Interviewer: The target is Ubiquitin-conjugating enzyme E2 2.

Target sequence: MLASKRLAKELSKIHDGLPPGITLIDAENFDTWLMDIRVMDENNPLYRGQTYRLKFKFPNNYPIEAPEVIFITVPDKNIGIPLHPHVYSNGIICLDLLDRQGWSPVHNVQSVCMSLQSMLTGNTLAERPPGDDDFVRRNTQRPRDINFYFHDDKV

Starting minibinder: SEAEELVRLAVEWSKRRYEYKGPQSEEEVIREFYEILKGIPDEEELERVYRAGIREYRRAKRRGEFKRR

Modelled complex:
Amino acid sequence: MLASKRLAKELSKIHDGLPPGITLIDAENFDTWLMDIRVMDENNPLYRGQTYRLKFKFPNNYPIEAPEVIFITVPDKNIGIPLHPHVYSNGIICLDLLDRQGWSPVHNVQSVCMSLQSMLTGNTLAERPPGDDDFVRRNTQRPRDINFYFHDDKV
Amino acid sequence: SEAEELVRLAVEWSKRRYEYKGPQSEEEVIREFYEILKGIPDEEELERVYRAGIREYRRAKRRGEFKRR
Repeated sequence: MLASKRLAKELSKIHDGLPPGITLIDAENFDTWLMDIRVMDENNPLYRGQTYRLKFKFPNNYPIEAPEVIFITVPDKNIGIPLHPHVYSNGIICLDLLDRQGWSPVHNVQSVCMSLQSMLTGNTLAERPPGDDDFVRRNTQRPRDINFYFHDDKV
Repeated sequence: SEAEELVRLAVEWSKRRYEYKGPQSEEEVIREFYEILKGIPDEEELERVYRAGIREYRRAKRRGEFKRR
């Protein structure tokens, strides 16, 4: 109900245009959307030339509750899971704005895509999060229910 | 009704946000309510529901329903 009203408005805005590197792939229903992102910085050796697919799953009371957002593989299109210290090998994303306490209704599908594009663009580390193998074996939680420790302290 | 449910959801969000992030200005509440409700396609209904939401928010504050964790 709330989600479908909001998503109809978002879809109209998306059809007006999206930022470079962000593409609508599938929004045939208001339960699950597919979006592609690509890092536009040609100097990033980790992601140059690669496209990544995001699956958004919307709760009924979106935008009050965050969407569940993961990276997915599409082998036929050579789309994999980006190598990043905040992205697990099963596509689960450790990002504050997707967390229950960090989410706000002012965010939307486009802004989440832009935040994830920026997260990849700013990364130079070719690694998974610590404990990735163990985490992936235990992936019984939904992405928004996982307690991540977000470290923003810089020296 | 649908309008009453939307008002309830918006006010509940404000209370939950208050629990985790503390006090906010009424201008911030107004902006957040608009974001929650802006999917309503009929502008007159949007305005009516939005106004009802702000009234209920003020009433809940007067009743002391906003608590910090």

Designer: All structures here are modeled, so every effect on binding is a prediction rather than a measurement.

Interviewer: The first step pairs Y20E in the binder's helix 1 with K38W in helix 2. What happens?

Designer: Computed binding goes up, and this becomes the working design. Binder Tyr20 rests against target Gln101, whereas Glu20 forms a salt bridge with target Arg100. Binder Trp38 keeps the lysine's contact with target Arg6 and its backbone hydrogen bond to Lys9, while its broad ring also covers Lys9, Glu10 and Lys13. Binder Ile40 gains a backbone hydrogen bond to that same Lys9. Neither mutation can take the credit alone.

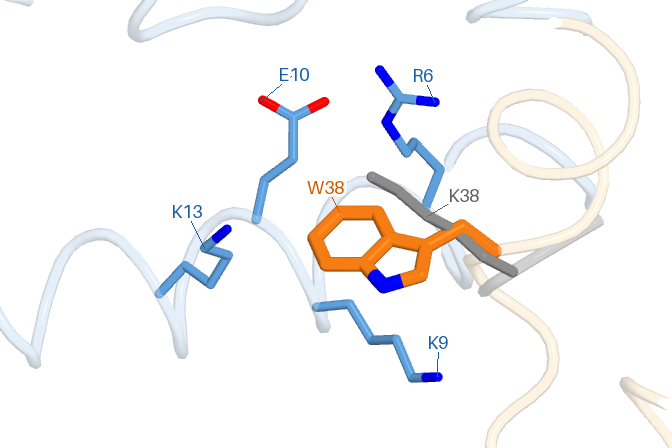
K38W beside target Arg6, Lys9, Glu10 and Lys13, with the old side chain gray, the new one orange and target residues blue. Throughout, dashed lines are the polar contacts of just the one model drawn; the discussion ignores those that don't recur across predictions.

Interviewer: What about G39Q, in the loop after helix 2?

Designer: It is predicted to diminish binding sharply, so glycine stays. Binder Gly39 only grazes target Lys5, Arg6 and Lys9, and with glutamine the binder has no reliable placement. The loop may need glycine's backbone freedom or its small size.

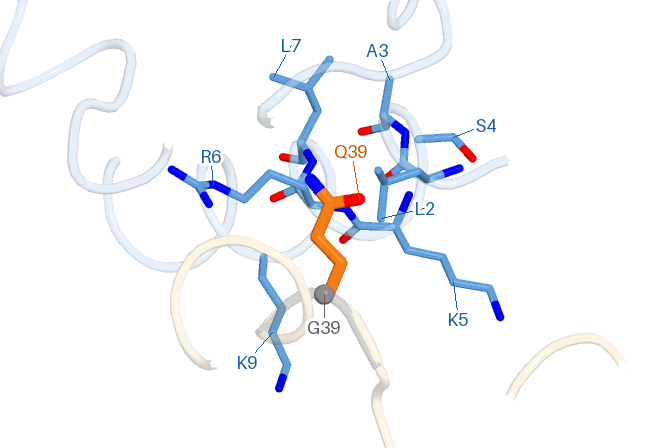
G39Q laid onto the earlier design's pose, near target Lys5, Arg6 and Lys9.

Interviewer: And R16A, in helix 1?

Designer: Computed binding goes down steeply, and arginine is kept. Binder Arg16 forms a salt bridge with target Glu65, while the alanine variant yields no trustworthy complex. Alanine removes both charge and reach, so the bridge need not be the whole explanation.

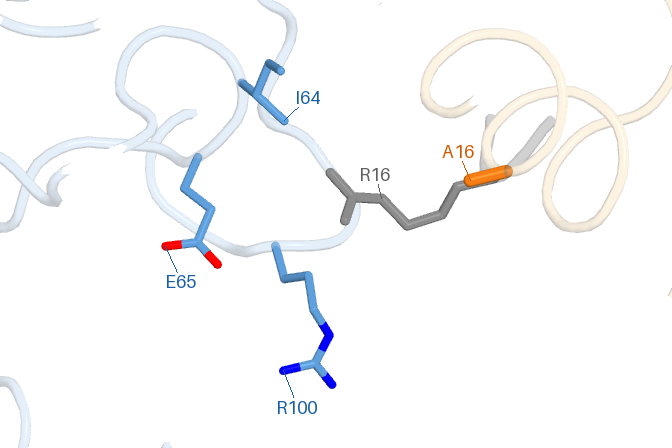
R16A with target Ile64, Glu65 and Arg100.

Interviewer: How does L9F fare, in the same helix?

Designer: Predicted binding goes far down, so the mutation is dropped. Binder Leu9 lies against target Ile64, and with phenylalanine the docking becomes uncertain. Both are hydrophobic, which suggests that the larger, rigid ring is a poor fit.

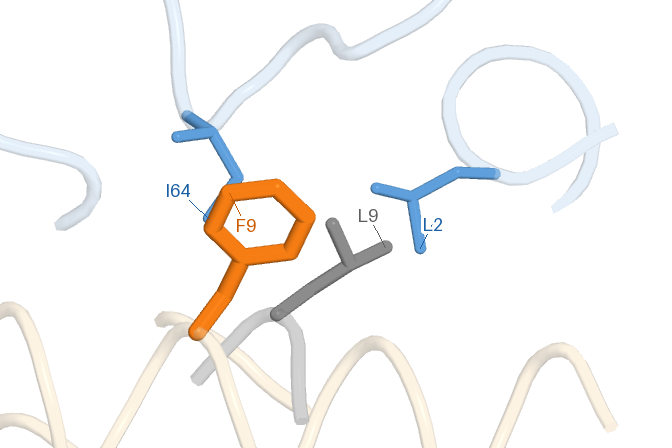
L9F with target Leu2 and Ile64.

Interviewer: The next step combines R31E and W38K, both in helix 2.

Designer: Together they are predicted to diminish binding greatly, and neither is kept. Beforehand, binder Arg31 touches target Val106, and binder Trp38 covers the target helix from Arg6 to Lys13. Afterward, no dependable arrangement emerges. Losing the ring plausibly hurts, but so might the charge reversal.

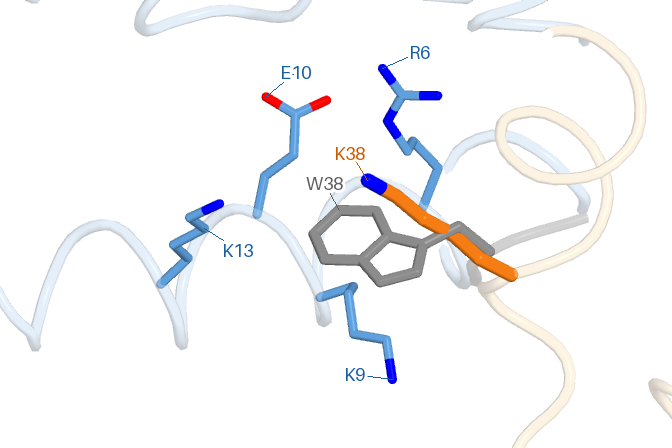
W38K with target Arg6, Lys9, Glu10 and Lys13.

Interviewer: What does E32D do in helix 2?

Designer: Computed binding goes down, so Glu32 remains. That binder glutamate brushes target Ser104, Pro105 and Val106, while the shorter aspartate holds no steady contact. Binder Arg31 also leaves target Val106, and binder Glu35 loses its salt bridge to target Arg6. Aspartate suits helices less well and may unsettle this stretch.

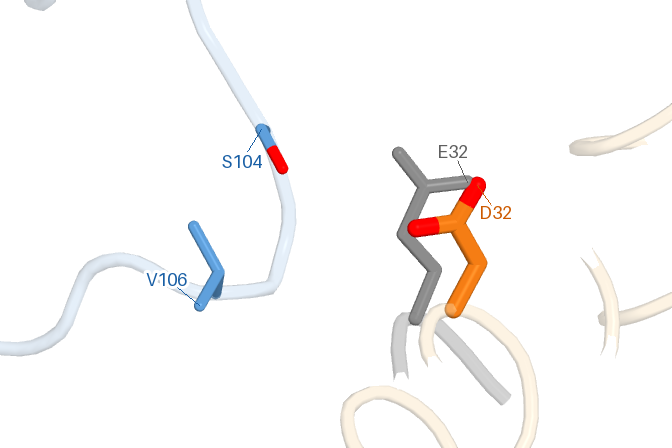
E32D with target Ser104 and Val106.

Interviewer: And the same swap a turn along, E35D?

Designer: This too is predicted to diminish binding and is set aside. Binder Asp35 keeps the backbone hydrogen bond to target Arg6 and the packing against Pro105 and Val106, but loses the salt bridge to Arg6. Contacts from binder Arg31 to target Val106 and binder Ile40 to target Lys9 also disappear, so the cost may reflect a wider shift.

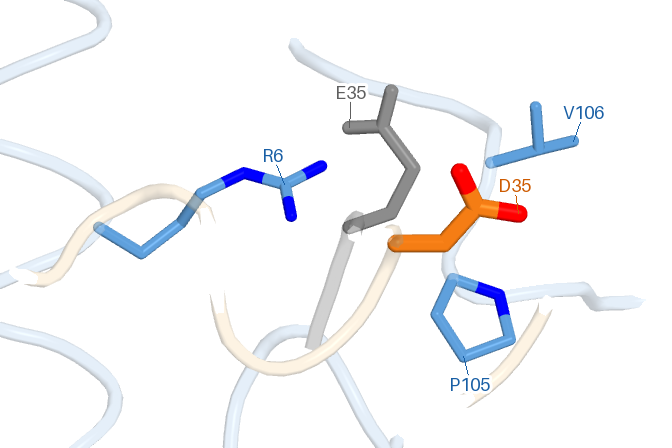
E35D with target Arg6, Pro105 and Val106.

Interviewer: Back in helix 1, what comes of W13Y?

Designer: It is predicted to boost binding and joins the working design. Binder Trp13 sits against target Ser104 and Pro105, whereas the tyrosine meets Ile64 and Pro105. The smaller ring may fit that hydrophobic patch better. The gain comes even though binder Arg16 loses its salt bridge to target Glu65.

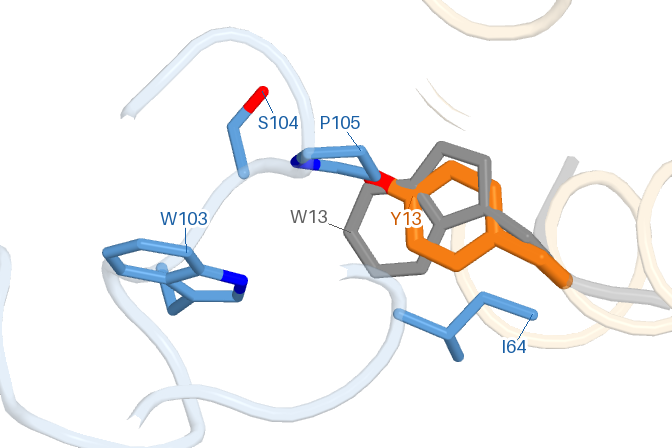
W13Y with target Ile64, Trp103, Ser104 and Pro105.

Interviewer: How about G39E, in the loop?

Designer: Modeled binding goes down sharply, and glycine stays again. An acid might seem suited to target Lys5, Arg6 and Lys9, which binder Gly39 skims, yet the variant has no convincing bound position. Glutamine behaves alike, pointing to space or backbone shape more than charge.

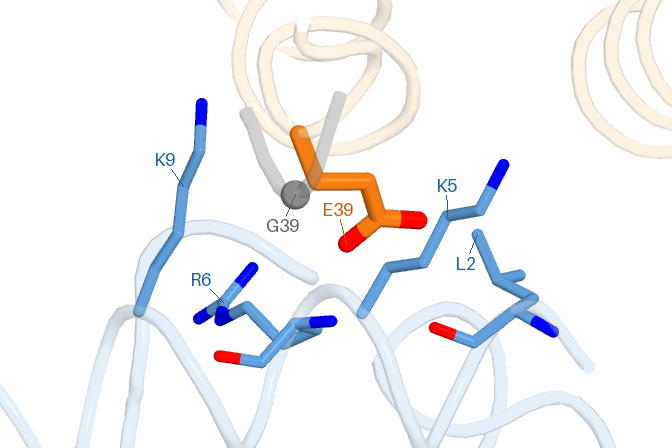
E at position 39 (G39E) with target Leu2, Lys5, Arg6 and Lys9.

Interviewer: What follows from E35A, in helix 2?

Designer: Computed binding goes up, and alanine is carried forward. Binder Ala35 retains the backbone hydrogen bond to target Arg6 and still nestles against Pro105 and Val106. The salt bridge to Arg6 goes, as does binder Arg31's contact with target Val106, so the contacts don't explain the gain. A compact residue that favors a helix may suit this spot better than either acid.

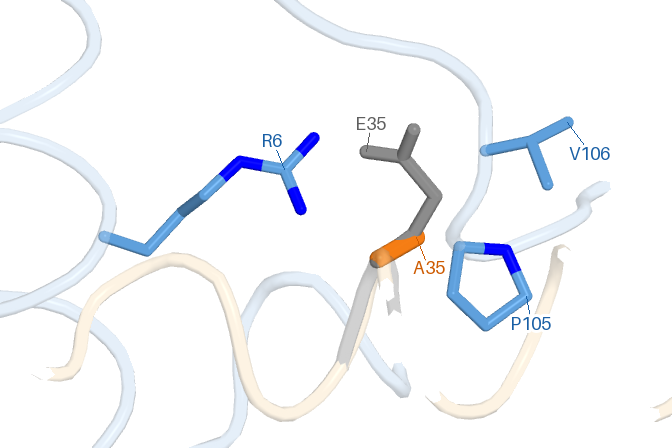
E35A with target Arg6, Pro105 and Val106.

Interviewer: Now Y13H together with A35E?

Designer: The pair is predicted to diminish binding, leaving the working design unchanged. Binder Tyr13 now touches only target Pro105, while histidine reaches Ile64 too. Binder Glu35 regains its salt bridge to target Arg6, binder Arg31 returns to target Val106, and binder Glu32 hydrogen-bonds to target Ser104 and meets Pro105. These added contacts don't account for the decline. Undoing the alanine probably contributes, and histidine's share is unknown.

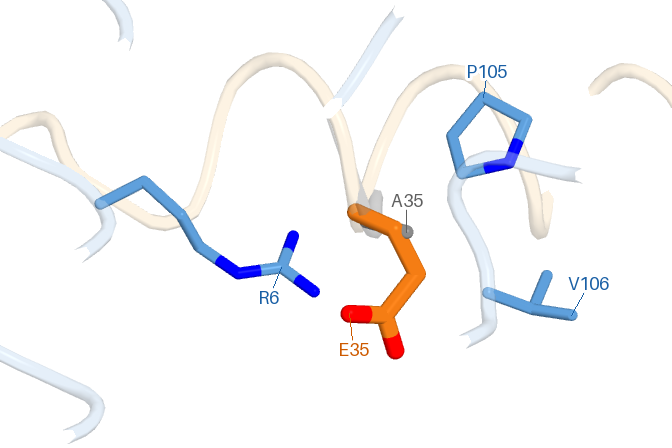
A35E with target Arg6, Pro105 and Val106.

Interviewer: What is the effect of I40D, in the loop?

Designer: Computed binding goes down a long way, so isoleucine is retained. Binder Ile40 hydrogen-bonds through its backbone to target Lys9, and the aspartate variant cannot be placed with any certainty. The hydrophobic side chain may hold the loop in position for that bond.

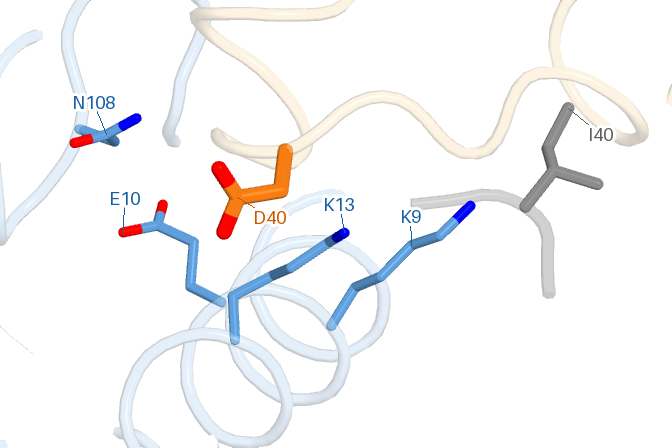
I40D laid onto the earlier design's pose, with target Lys9, Glu10, Lys13 and Asn108.

Interviewer: This step joins A35L in helix 2 with L46Q in helix 3.

Designer: They are predicted to diminish binding heavily, and both are discarded. Binder Leu35 keeps alanine's contacts with target Arg6, Pro105 and Val106. Binder position 46 only skims target Lys9 either way, and binder Leu6 gains contact with target Leu2. None of that explains the drop. Crowding at 35 or a loosened binder core at 46 could be responsible.

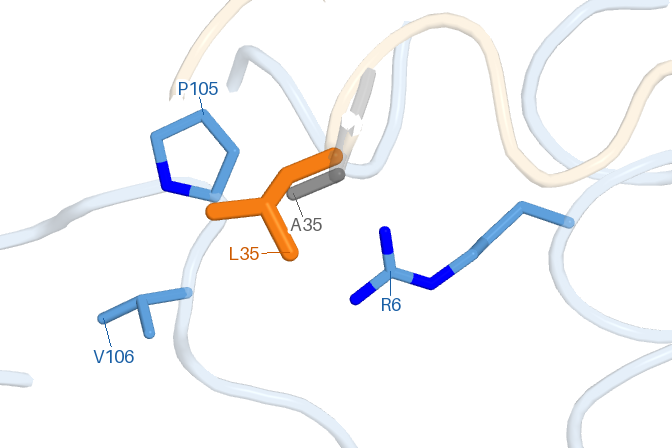
A35L with target Arg6, Pro105 and Val106.

Interviewer: And L9P, in helix 1?

Designer: Predicted binding goes down, so leucine stays. By now binder Leu9 makes only glancing contact with target Ile64, as does proline. Binder Arg16 is no longer close to the like charge of target Arg100, which should, if anything, help. A likelier cause is proline's tendency to disrupt helices.

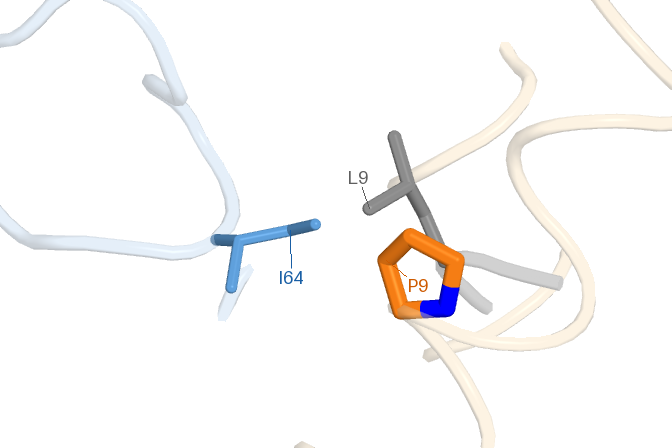
L9P with target Ile64.

Interviewer: Where does E32Y, in helix 2, lead?

Designer: Computed binding holds about level, and the working design keeps glutamate. Binder Tyr32 settles against target Pro105, where glutamate only brushes Ser104, Pro105 and Val106. The ring seems tolerated, but its closer contact brings no clear benefit.

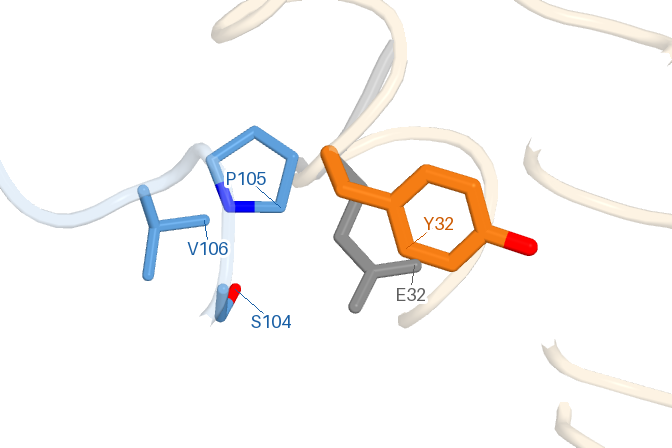
E32Y with target Ser104, Pro105 and Val106.

Interviewer: What about I36P, in the same helix?

Designer: It is predicted to diminish binding severely and is not adopted. Binder Ile36 presses against target Ile64 and Pro105, and with proline no credible binding mode appears. Proline probably both removes hydrophobic packing and distorts the helix.

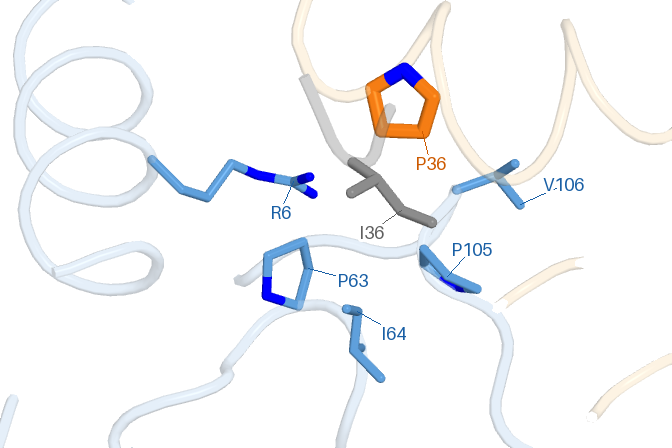
I36P laid onto the earlier design's pose, near target Ile64, Pro105 and Val106.

Interviewer: Which design comes out best overall?

Designer: The one carrying W13Y, Y20E, E35A and K38W. Its computed binding is far above the starting design's, and its interface is modeled with confidence.

Final sequence: SEAEELVRLAVEYSKRRYEEKGPQSEEEVIREFYAILWGIPDEEELERVYRAGIREYRRAKRRGEFKRR

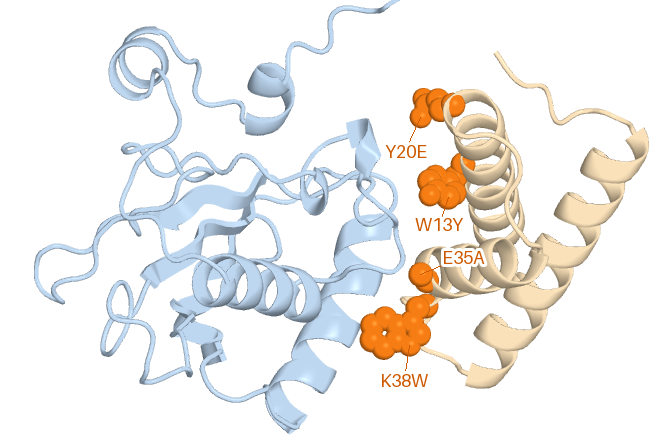
The whole final complex, with the target pale blue, the binder pale orange and side chains that differ from the start as orange spheres.

Interviewer: So what does this target want from a binder?

Designer: The predictions favor hydrophobic cover for target Ile64, Pro105 and Val106, supplied by a medium aromatic ring at binder position 13, a small alanine at 35 and isoleucine at 36. Along the target helix from Arg6 to Lys13 they favor a broad ring at binder position 38, though that tryptophan is never changed alone. Backbone hydrogen bonds run from binder Ala35 to target Arg6, and from binder Trp38 and Ile40 to target Lys9. At the edges, binder Glu2 forms a salt bridge with target Lys5, and binder Lys21 hydrogen-bonds to the backbone of target Gln101.

They also favor keeping the binder's Leu9, Gly39, Ile40 and Arg16, even with that arginine near target Arg100. They disfavor proline at 9 or 36, phenylalanine at 9, glutamine or glutamate at 39, and aspartate at 32, 35 or 40. On this surface, a snug fit and an undisturbed backbone appear to matter more than extra salt bridges.